# Fitting a nanobody to a Shewanella regulatory protein

One arginine on a target helix met the starting nanobody in three ways: through its charge, through packing and through a hydrogen bond to its backbone. It belonged to an adhesin biosynthesis transcription regulatory family protein from Shewanella, of which the sequence here may be a single domain. All structures and binding outcomes below were computed, and none came from an assay.

Target sequence: MNYLLPGSEPAERMNLIIDGTNMTSKAQIGALLEHYVNGLPAARACARYGIELSNFERAQTRLEAEAERIERIKEIDWARFGYQSQKTAPTYQLSDNNAGESA

Starting nanobody: QWQLVESGGGLVQAGGSLRLSCTASGFILSLYGNGWYRQTAGNEREWVAFILDDGETNYADSVKGRFTISRDNAKNTVYLQMNSLKPEDTAVYYCATINLNTNTDEKYWGQGTPVTVSS

Folding the sequences together gives this model.
């Protein structure tokens, strides 16, 4: 299943996901934002920004991988701190508070 | 049934001009995106210029200010005016029609017209 929904993604969310990749091309990023935030068909976004659809498709693959990584983190956090921590016995174990990773 | 017929290629001296034409039959060009690409031996096709169904244009950085894409809807023809030509513009130029309402690569290609720019 795809983790990103064309035309339905908030711009702030897309920018955070893009920041987690190594993408720097302004044209490629612009085309991705048009597609995922504004719902332009990929072919139209690519034509507007002068990029090849094959390159756009590779960028989509990179973006989906980052979105998946973020969803895995959220799933772990929800299991540790979500529904179960407020209504049942604690479901998480923290030994050293992960101080090196939280910034 | 769909055909794109390119013309206007040839041999030209550096600093010269050519106008490429691409005429469509079997469909209405202005319902689609129309573009010019070029290819040299051993390399992938390189995008040159594009005109969208609403008339918006965009150009590769290497040709900005020298090349102009335009479309005559009454003639069902897209043009590439190439000015200030350089030897590095030597390539086979292809017209392409692109479905703008898809998430996949749906391009229809002409057969190409060779352009040689001599020094």
């Amino acid at each position: 299943m795809n983790y990103l929904l064309p035309g339905s993604e908030p711009a702030e969310r897309m920018n955070l996901i893009i920041d987690g990749t190594n993408m720097t091309s302004k044209a490629q990023i612009g085309a991705l934002l048009e597609h995922y935030v504004n719902g332009l068909p990929a072919a139209r976004a690519c034509a507007r920004y002068g990029i090849e659809l094959s390159n756009f498709e590779r960028a989509q693959t990179r973006l989906e991988a980052e979105a998946e990584r973020i969803e895995r983190i959220k799933e772990i956090d929800w299991a540790r701190f979500g529904y179960q921590s407020q209504k049942t016995a604690p479901t998480y174990q923290l030994s050293d508070n992960n101080a090196g990773e939280s910034a | 049934q769909w055909q794109l017929v390119e013309s206007g290629g040839g041999l030209v001296q550096a600093g010269g001009s050519l106008r490429l034409s691409c005429t469509a039959s079997g469909f209405i060009l202005s319902l689609y995106g129309n573009g010019w690409y070029r290819q040299t031996a051993g390399n992938e096709r390189e995008w040159v210029a594009f005109i969208l169904d609403d008339g918006e244009t965009n150009y590769a950085d290497s040709v900005k200010g020298r090349f102009t894409i335009s479309r005559d809807n009454a003639k069902n023809t897209v043009y590439l005016q190439m000015n200030s030509l350089k030897p590095e513009d030597t390539a086979v130029y292809y017209c392409a029609t692109i479905n703008l309402n898809t998430n996949t690569d749906e391009k229809y290609w002409g057969q190409g017209t060779p352009v040689t720019v001599s020094s």

Residues were numbered sequentially along each chain, without an antibody numbering scheme. The arginine was target R48, and it faced the binder's CDR2 loop, where E56 paired with its charge, N58 bonded to its backbone, and L52 lay against both it and target A47. Binder F50 also touched A47, while framework residue W47 covered target G50. Another target arginine, R44, engaged binder D53, L100 and N101. Farther along CDR3, T102 and N103 bonded to the backbone of target A43 and A42, respectively, D105 rested on target L53, and K107 formed a salt bridge with target E52.

Each trial made replacements in the baseline, the best design up to that point, and was judged against it.

## 1. L52W+T102I

The change was L52W+T102I, and the predicted hold on the target became far looser. Binder L52 had fitted against target A47 and R48, and binder T102 had shared a backbone hydrogen bond with target A43. The variant could not be placed reliably, so its contacts were unknown. The bulky indole may have crowded the helix, or isoleucine may have disturbed CDR3, but the two effects could not be separated.

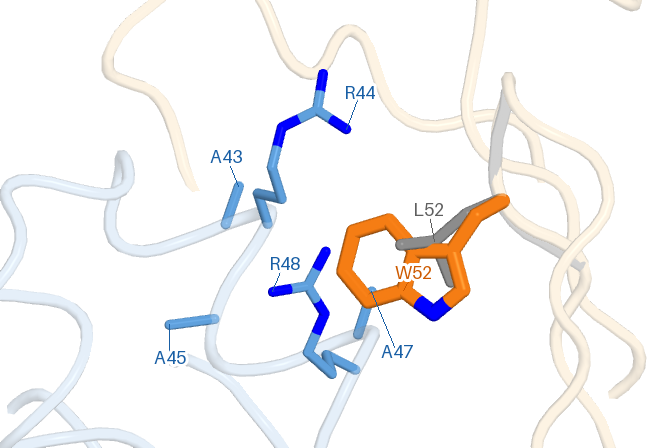
L52W overlaid on the earlier pose, with the old side chain in gray, the new one in orange and target residues, including A47 and R48, in blue. Here and below, any dashes link polar atoms that lie close in one sampled model; the text goes by what most predictions agree on, which may be fewer bonds.

## 2. D53S+L100I

For D53S+L100I, the model indicated impaired binding. Both binder positions had engaged target R44, D53 through a salt bridge and L100 through packing, and no dependable pose emerged afterward. Serine lacks the charge that complements arginine, and isoleucine branches closer to the backbone than leucine does. Either could have weakened the grip on R44.

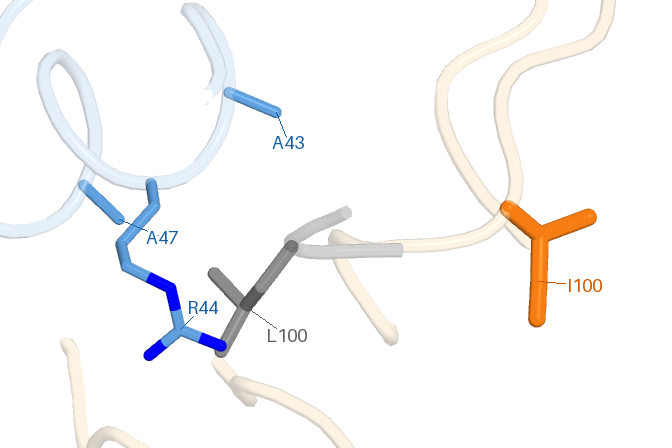
L100I overlaid on the earlier pose, beside target A43, R44 and A47.

## 3. N103Y

The predicted affinity with N103Y trailed that of the baseline by a wide margin. Binder N103 had nestled against target A42 and hydrogen-bonded to its backbone. With tyrosine, the binding geometry was uncertain. A short amide can reach a nearby backbone while taking up little room, an arrangement that a long phenol probably could not copy.

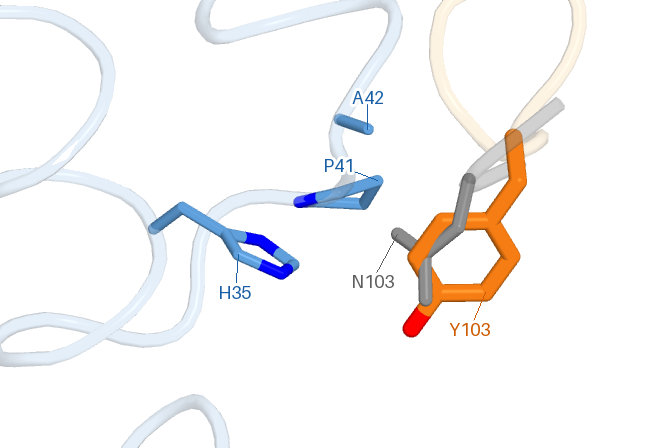
N103Y beside target H35, P41 and A42.

## 4. N103L

Following N103L, the binder was predicted to bind much more weakly. Leucine is close to asparagine in size, but its side chain could not supply the hydrogen bond to target A42. No trustworthy complex was obtained, so the loss of that polar contact was a plausible cause only.

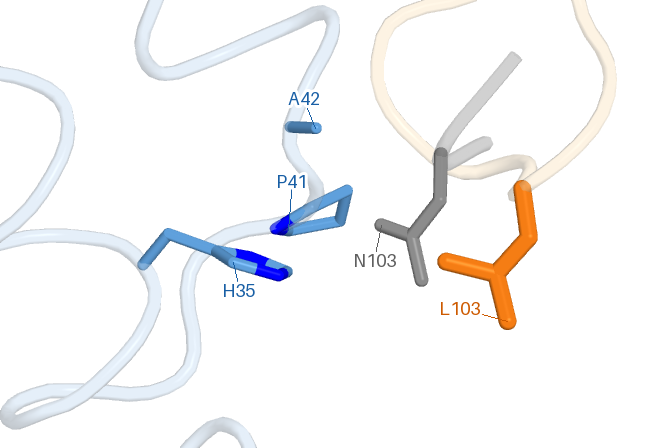
N103L superimposed on the earlier pose, near target H35, P41 and A42.

## 5. L52D+N103H

Modeling suggested that, upon L52D+N103H, the binder lost affinity. Binder L52 had covered target A47 and R48, and N103 had held target A42, but the new side chains could not be located with confidence. Although aspartate might in principle pair with R48, it would also put a charge beside the methyl group of A47. The loss could have come from this, from the histidine or from both.

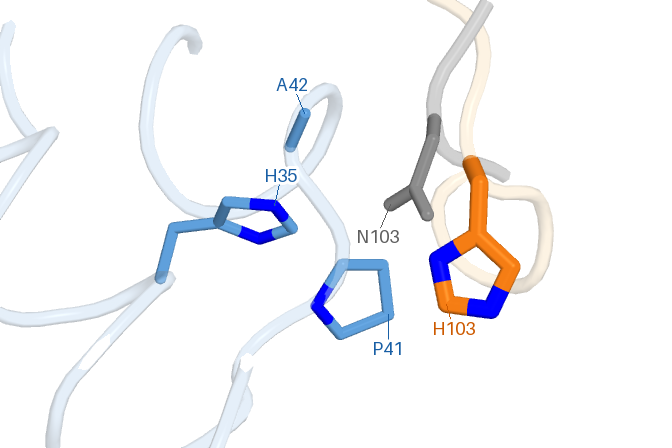
N103H laid onto the earlier pose, with target H35, P41 and A42.

## 6. E56D+N103R

With E56D+N103R, the computed hold on the target was much looser. Binder E56 had lain along target R48 and formed a salt bridge with it, while N103 had bonded to target A42. The variant had no well-defined pose. Aspartate may have been too short to serve R48, and arginine too long for the space beside A42. The starting design remained the baseline.

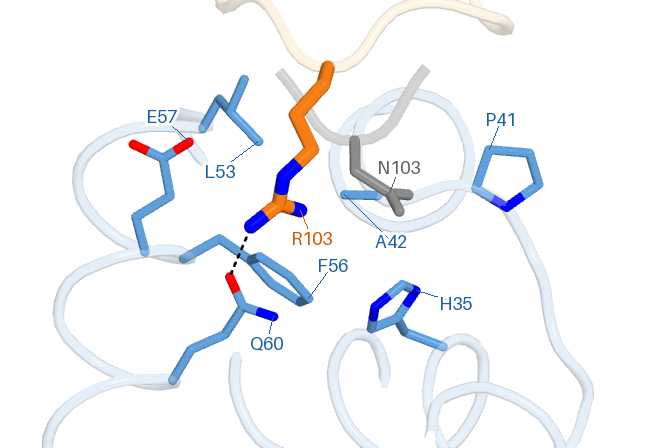
N103R among target residues including P41, A42, L53 and E57.

## 7. F50W

The model's output for F50W was greatly improved binding. Like the phenylalanine before it, binder W50 sat against target A47, where the small alanine side chain left room for a broad ring. Elsewhere, binder framework residue Y37 gained packing and a hydrogen bond with target E52. The larger indole may have filled the interface better and seated the framework within reach of E52. F50W was carried forward.

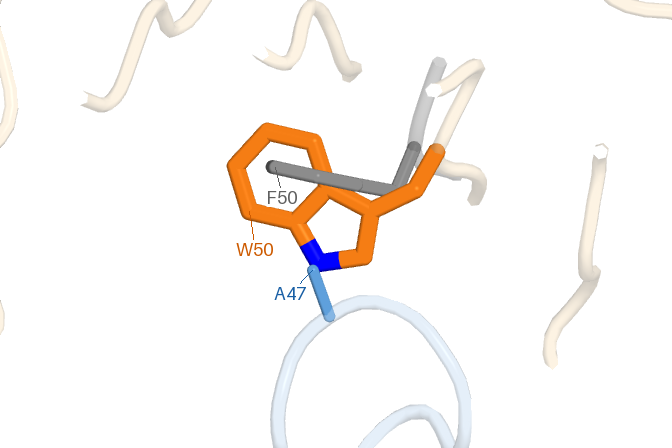
F50W next to target A47.

## 8. I98L+E106D

The predicted affinity conferred by I98L+E106D exceeded that of the baseline. In CDR3, I98 had only grazed target A43, whereas L98 packed against it. Binder position 106 made no lasting contact with either side chain. Moving the branch point outward at position 98 offered the likelier explanation, although neither replacement was tested alone. Both joined F50W in the baseline.

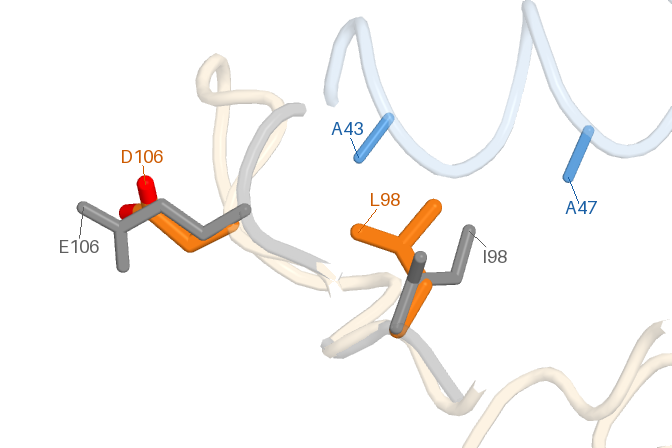
I98L+E106D with target A43 and A47.

## 9. W50Y+L98F

After W50Y+L98F, the binder was expected to bind far more weakly. Binder W50 and L98 had covered target A47 and A43, respectively, and the variant could not be positioned with any certainty. Tyrosine offered a smaller ring with a polar tip, while phenylalanine added rigid bulk. Either may have spoiled the fit over these alanines.

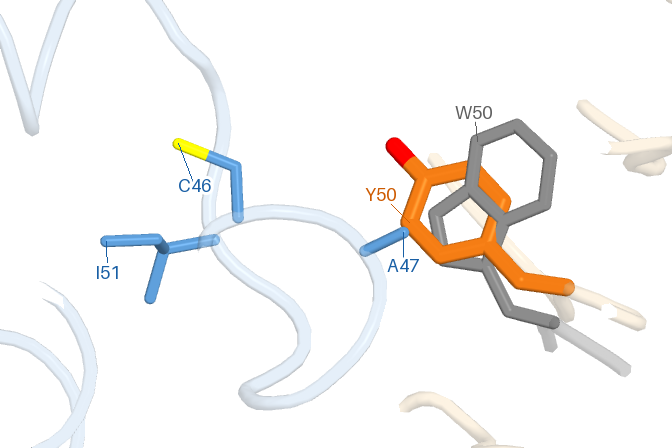
W50Y beside target C46, A47 and I51.

## 10. N101D+N103S

Modeling suggested that N101D+N103S cost the binder a great deal of affinity. At binder position 101, a hydrogen bond to target R44 became a salt bridge. Binder S103, however, lost the backbone bond to target A42 and merely brushed A42, L53 and E57, and binder Y37 stopped packing against target E52. The new charge pair apparently did not offset these losses, and its own worth was not isolated.

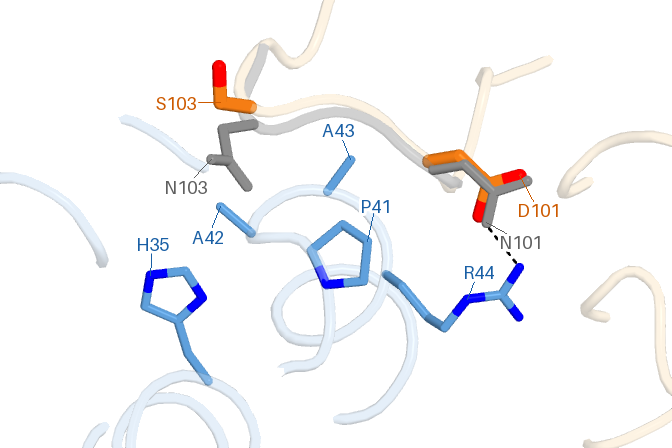
N101D+N103S near target P41, A42, A43 and R44.

## 11. W50F

The change was W50F, and its predicted effect was a far looser hold. The restored phenylalanine still touched target A47, but target E52 lost its packing and hydrogen bond with binder Y37, along with its salt bridge to binder K107. This reversal of trial 7 supported the inference that tryptophan helped to seat other parts of the binder.

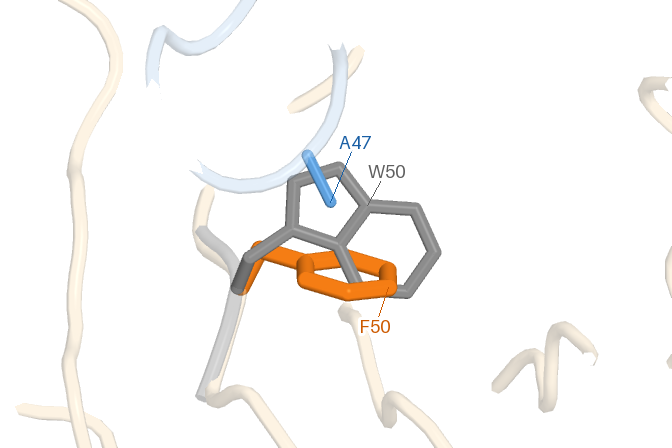
W50F next to target A47.

## 12. L100A

For L100A, the model reported severely impaired binding. In the baseline, binder L100 had leaned on target R44 and shared a backbone hydrogen bond with it. The alanine variant yielded no reliable arrangement. Arginine has a hydrocarbon stem that suits a nonpolar neighbor, and a lone methyl group was probably too small to cover it or to steady the loop.

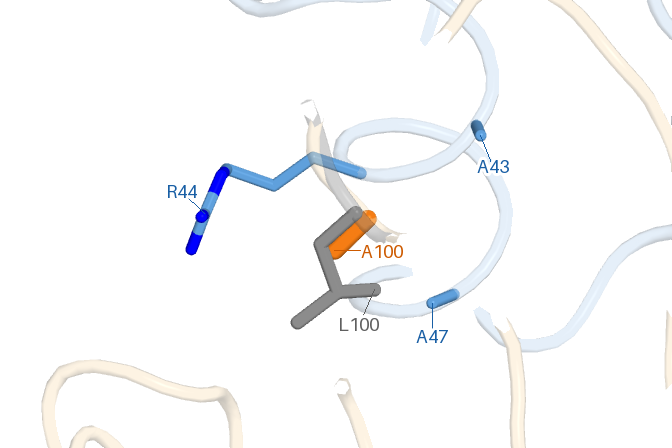
L100A beside target A43, R44 and A47.

## 13. N58L

The computed affinity with N58L roughly equaled that of the baseline. This CDR2 position exchanged a hydrogen bond to the backbone of target R48 for packing against the same residue. Meanwhile, binder L52 lost its packing against target A47 and R48, as did binder E56 against R48. The gains and losses seemed to cancel, and the replacement was not kept.

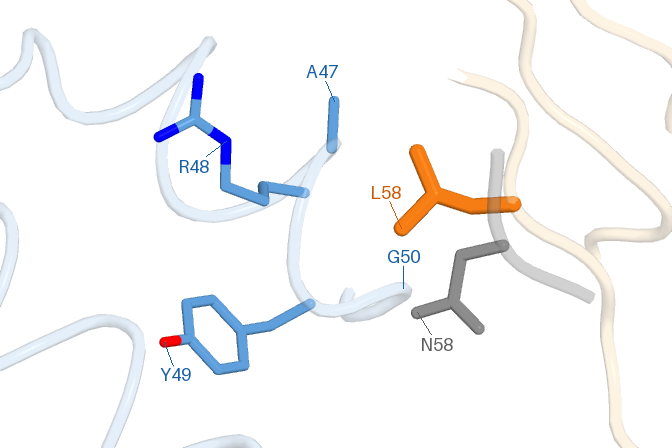
N58L with target A47, R48, Y49 and G50.

## 14. D54I+N58G

Following D54I+N58G, predicted binding was much weaker. Binder D54 had made only glancing contact with target R48, and N58 had bonded to its backbone. The new contacts could not be established. Trial 13 had given up that bond at little net cost, so its loss alone was an unlikely explanation. Glycine may have loosened CDR2 while offering no packing in return, or isoleucine may have been unsuitable at the rim.

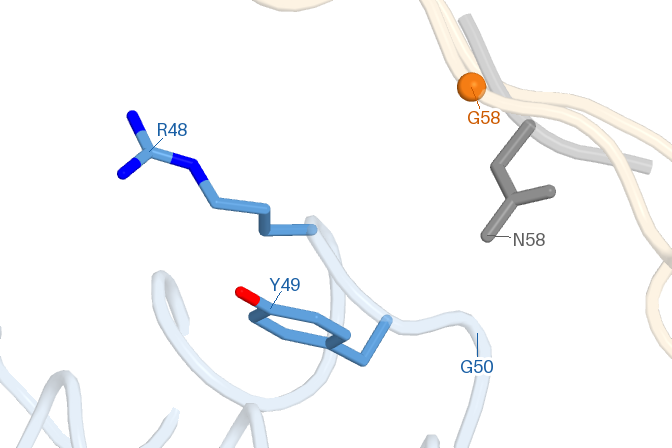
N58G near target R48, Y49 and G50.

## 15. D105Y

Upon D105Y, the modeled binder lost much of its affinity. Binder D105 had rested on target L53, close to the like charge of target E52. Tyrosine reached target A43, C46, E52 and L53 and hydrogen-bonded to the backbone of target I51. These richer contacts did not explain the outcome, a reminder that touching more of a target need not improve a design.

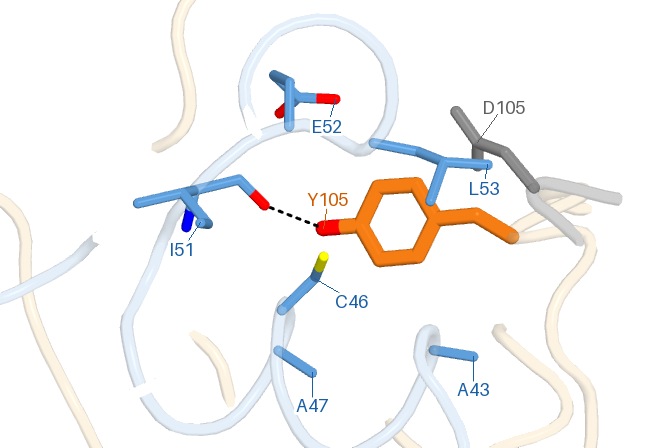
D105Y among target A43, C46, I51, E52 and L53.

## 16. D105N

With D105N, the predicted hold became far looser. Asparagine preserved the packing against target L53 and removed the apparent repulsion from target E52, so the contacts again gave no explanation. Both replacements at binder position 105 removed a negative charge, which suggested that the carboxylate had some other role, perhaps in shaping CDR3.

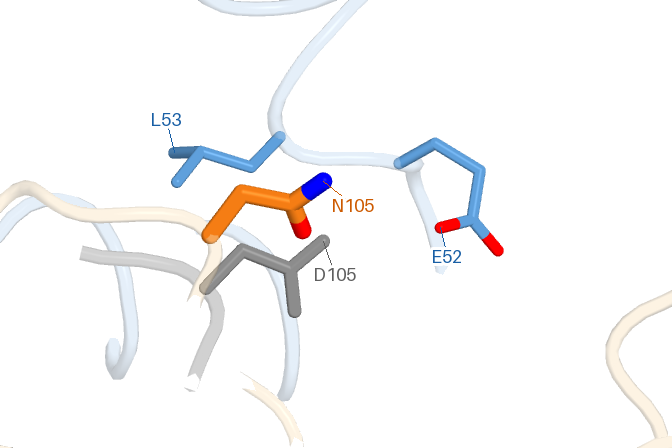
D105N beside target E52 and L53.

## 17. N103H

The model's output for N103H was greatly impaired binding. Binder H103 retained asparagine's packing and backbone hydrogen bond with target A42, and added contact with target P41. Nothing in these contacts accounted for the loss. Together with the other replacements here, it suggested that asparagine's compact shape mattered as well as its ability to hydrogen-bond.

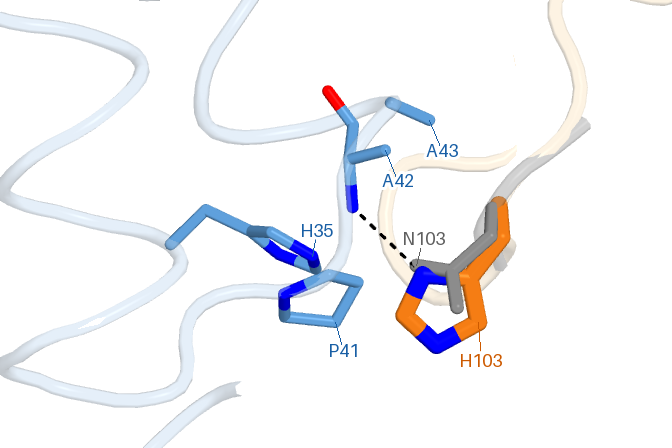
N103H near target H35, P41, A42 and A43.

## The final design and what the target favored

The best design was F50W+I98L+E106D, reached in trial 8. Its predicted binding was far better than that of the starting nanobody, and its interface was modeled with moderate confidence.

Final nanobody: QWQLVESGGGLVQAGGSLRLSCTASGFILSLYGNGWYRQTAGNEREWVAWILDDGETNYADSVKGRFTISRDNAKNTVYLQMNSLKPEDTAVYYCATLNLNTNTDDKYWGQGTPVTVSS

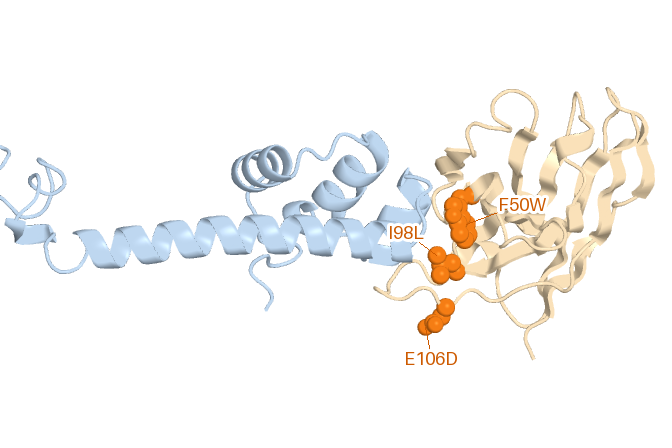
The whole final complex, with the target in pale blue, the binder in pale orange and the side chains from F50W+I98L+E106D as orange spheres.

The predictions favored closely fitted nonpolar side chains over the target's helical alanines. The clearest case was tryptophan at binder position 50, over target A47, which came with contact between binder Y37 and target E52. Leucine at position 98 appeared to suit target A43, although it was introduced together with E106D. In CDR3, single replacements also supported keeping leucine at 100 against target R44, asparagine at 103 against target A42 and aspartate at 105 beside target L53.

Around this core, the best design retained binder L52 over target A47 and R48, and salt bridges from binder D53, E56 and K107 to target R44, R48 and E52, respectively, though none of these positions was tested alone. Binder position 58 accepted either asparagine or leucine. The predictions argued against a smaller ring at 50, a truncated side chain at 100, every alternative tried at 103 and loss of the charge at 105, even when the replacement appeared to add contacts or relieve a repulsion.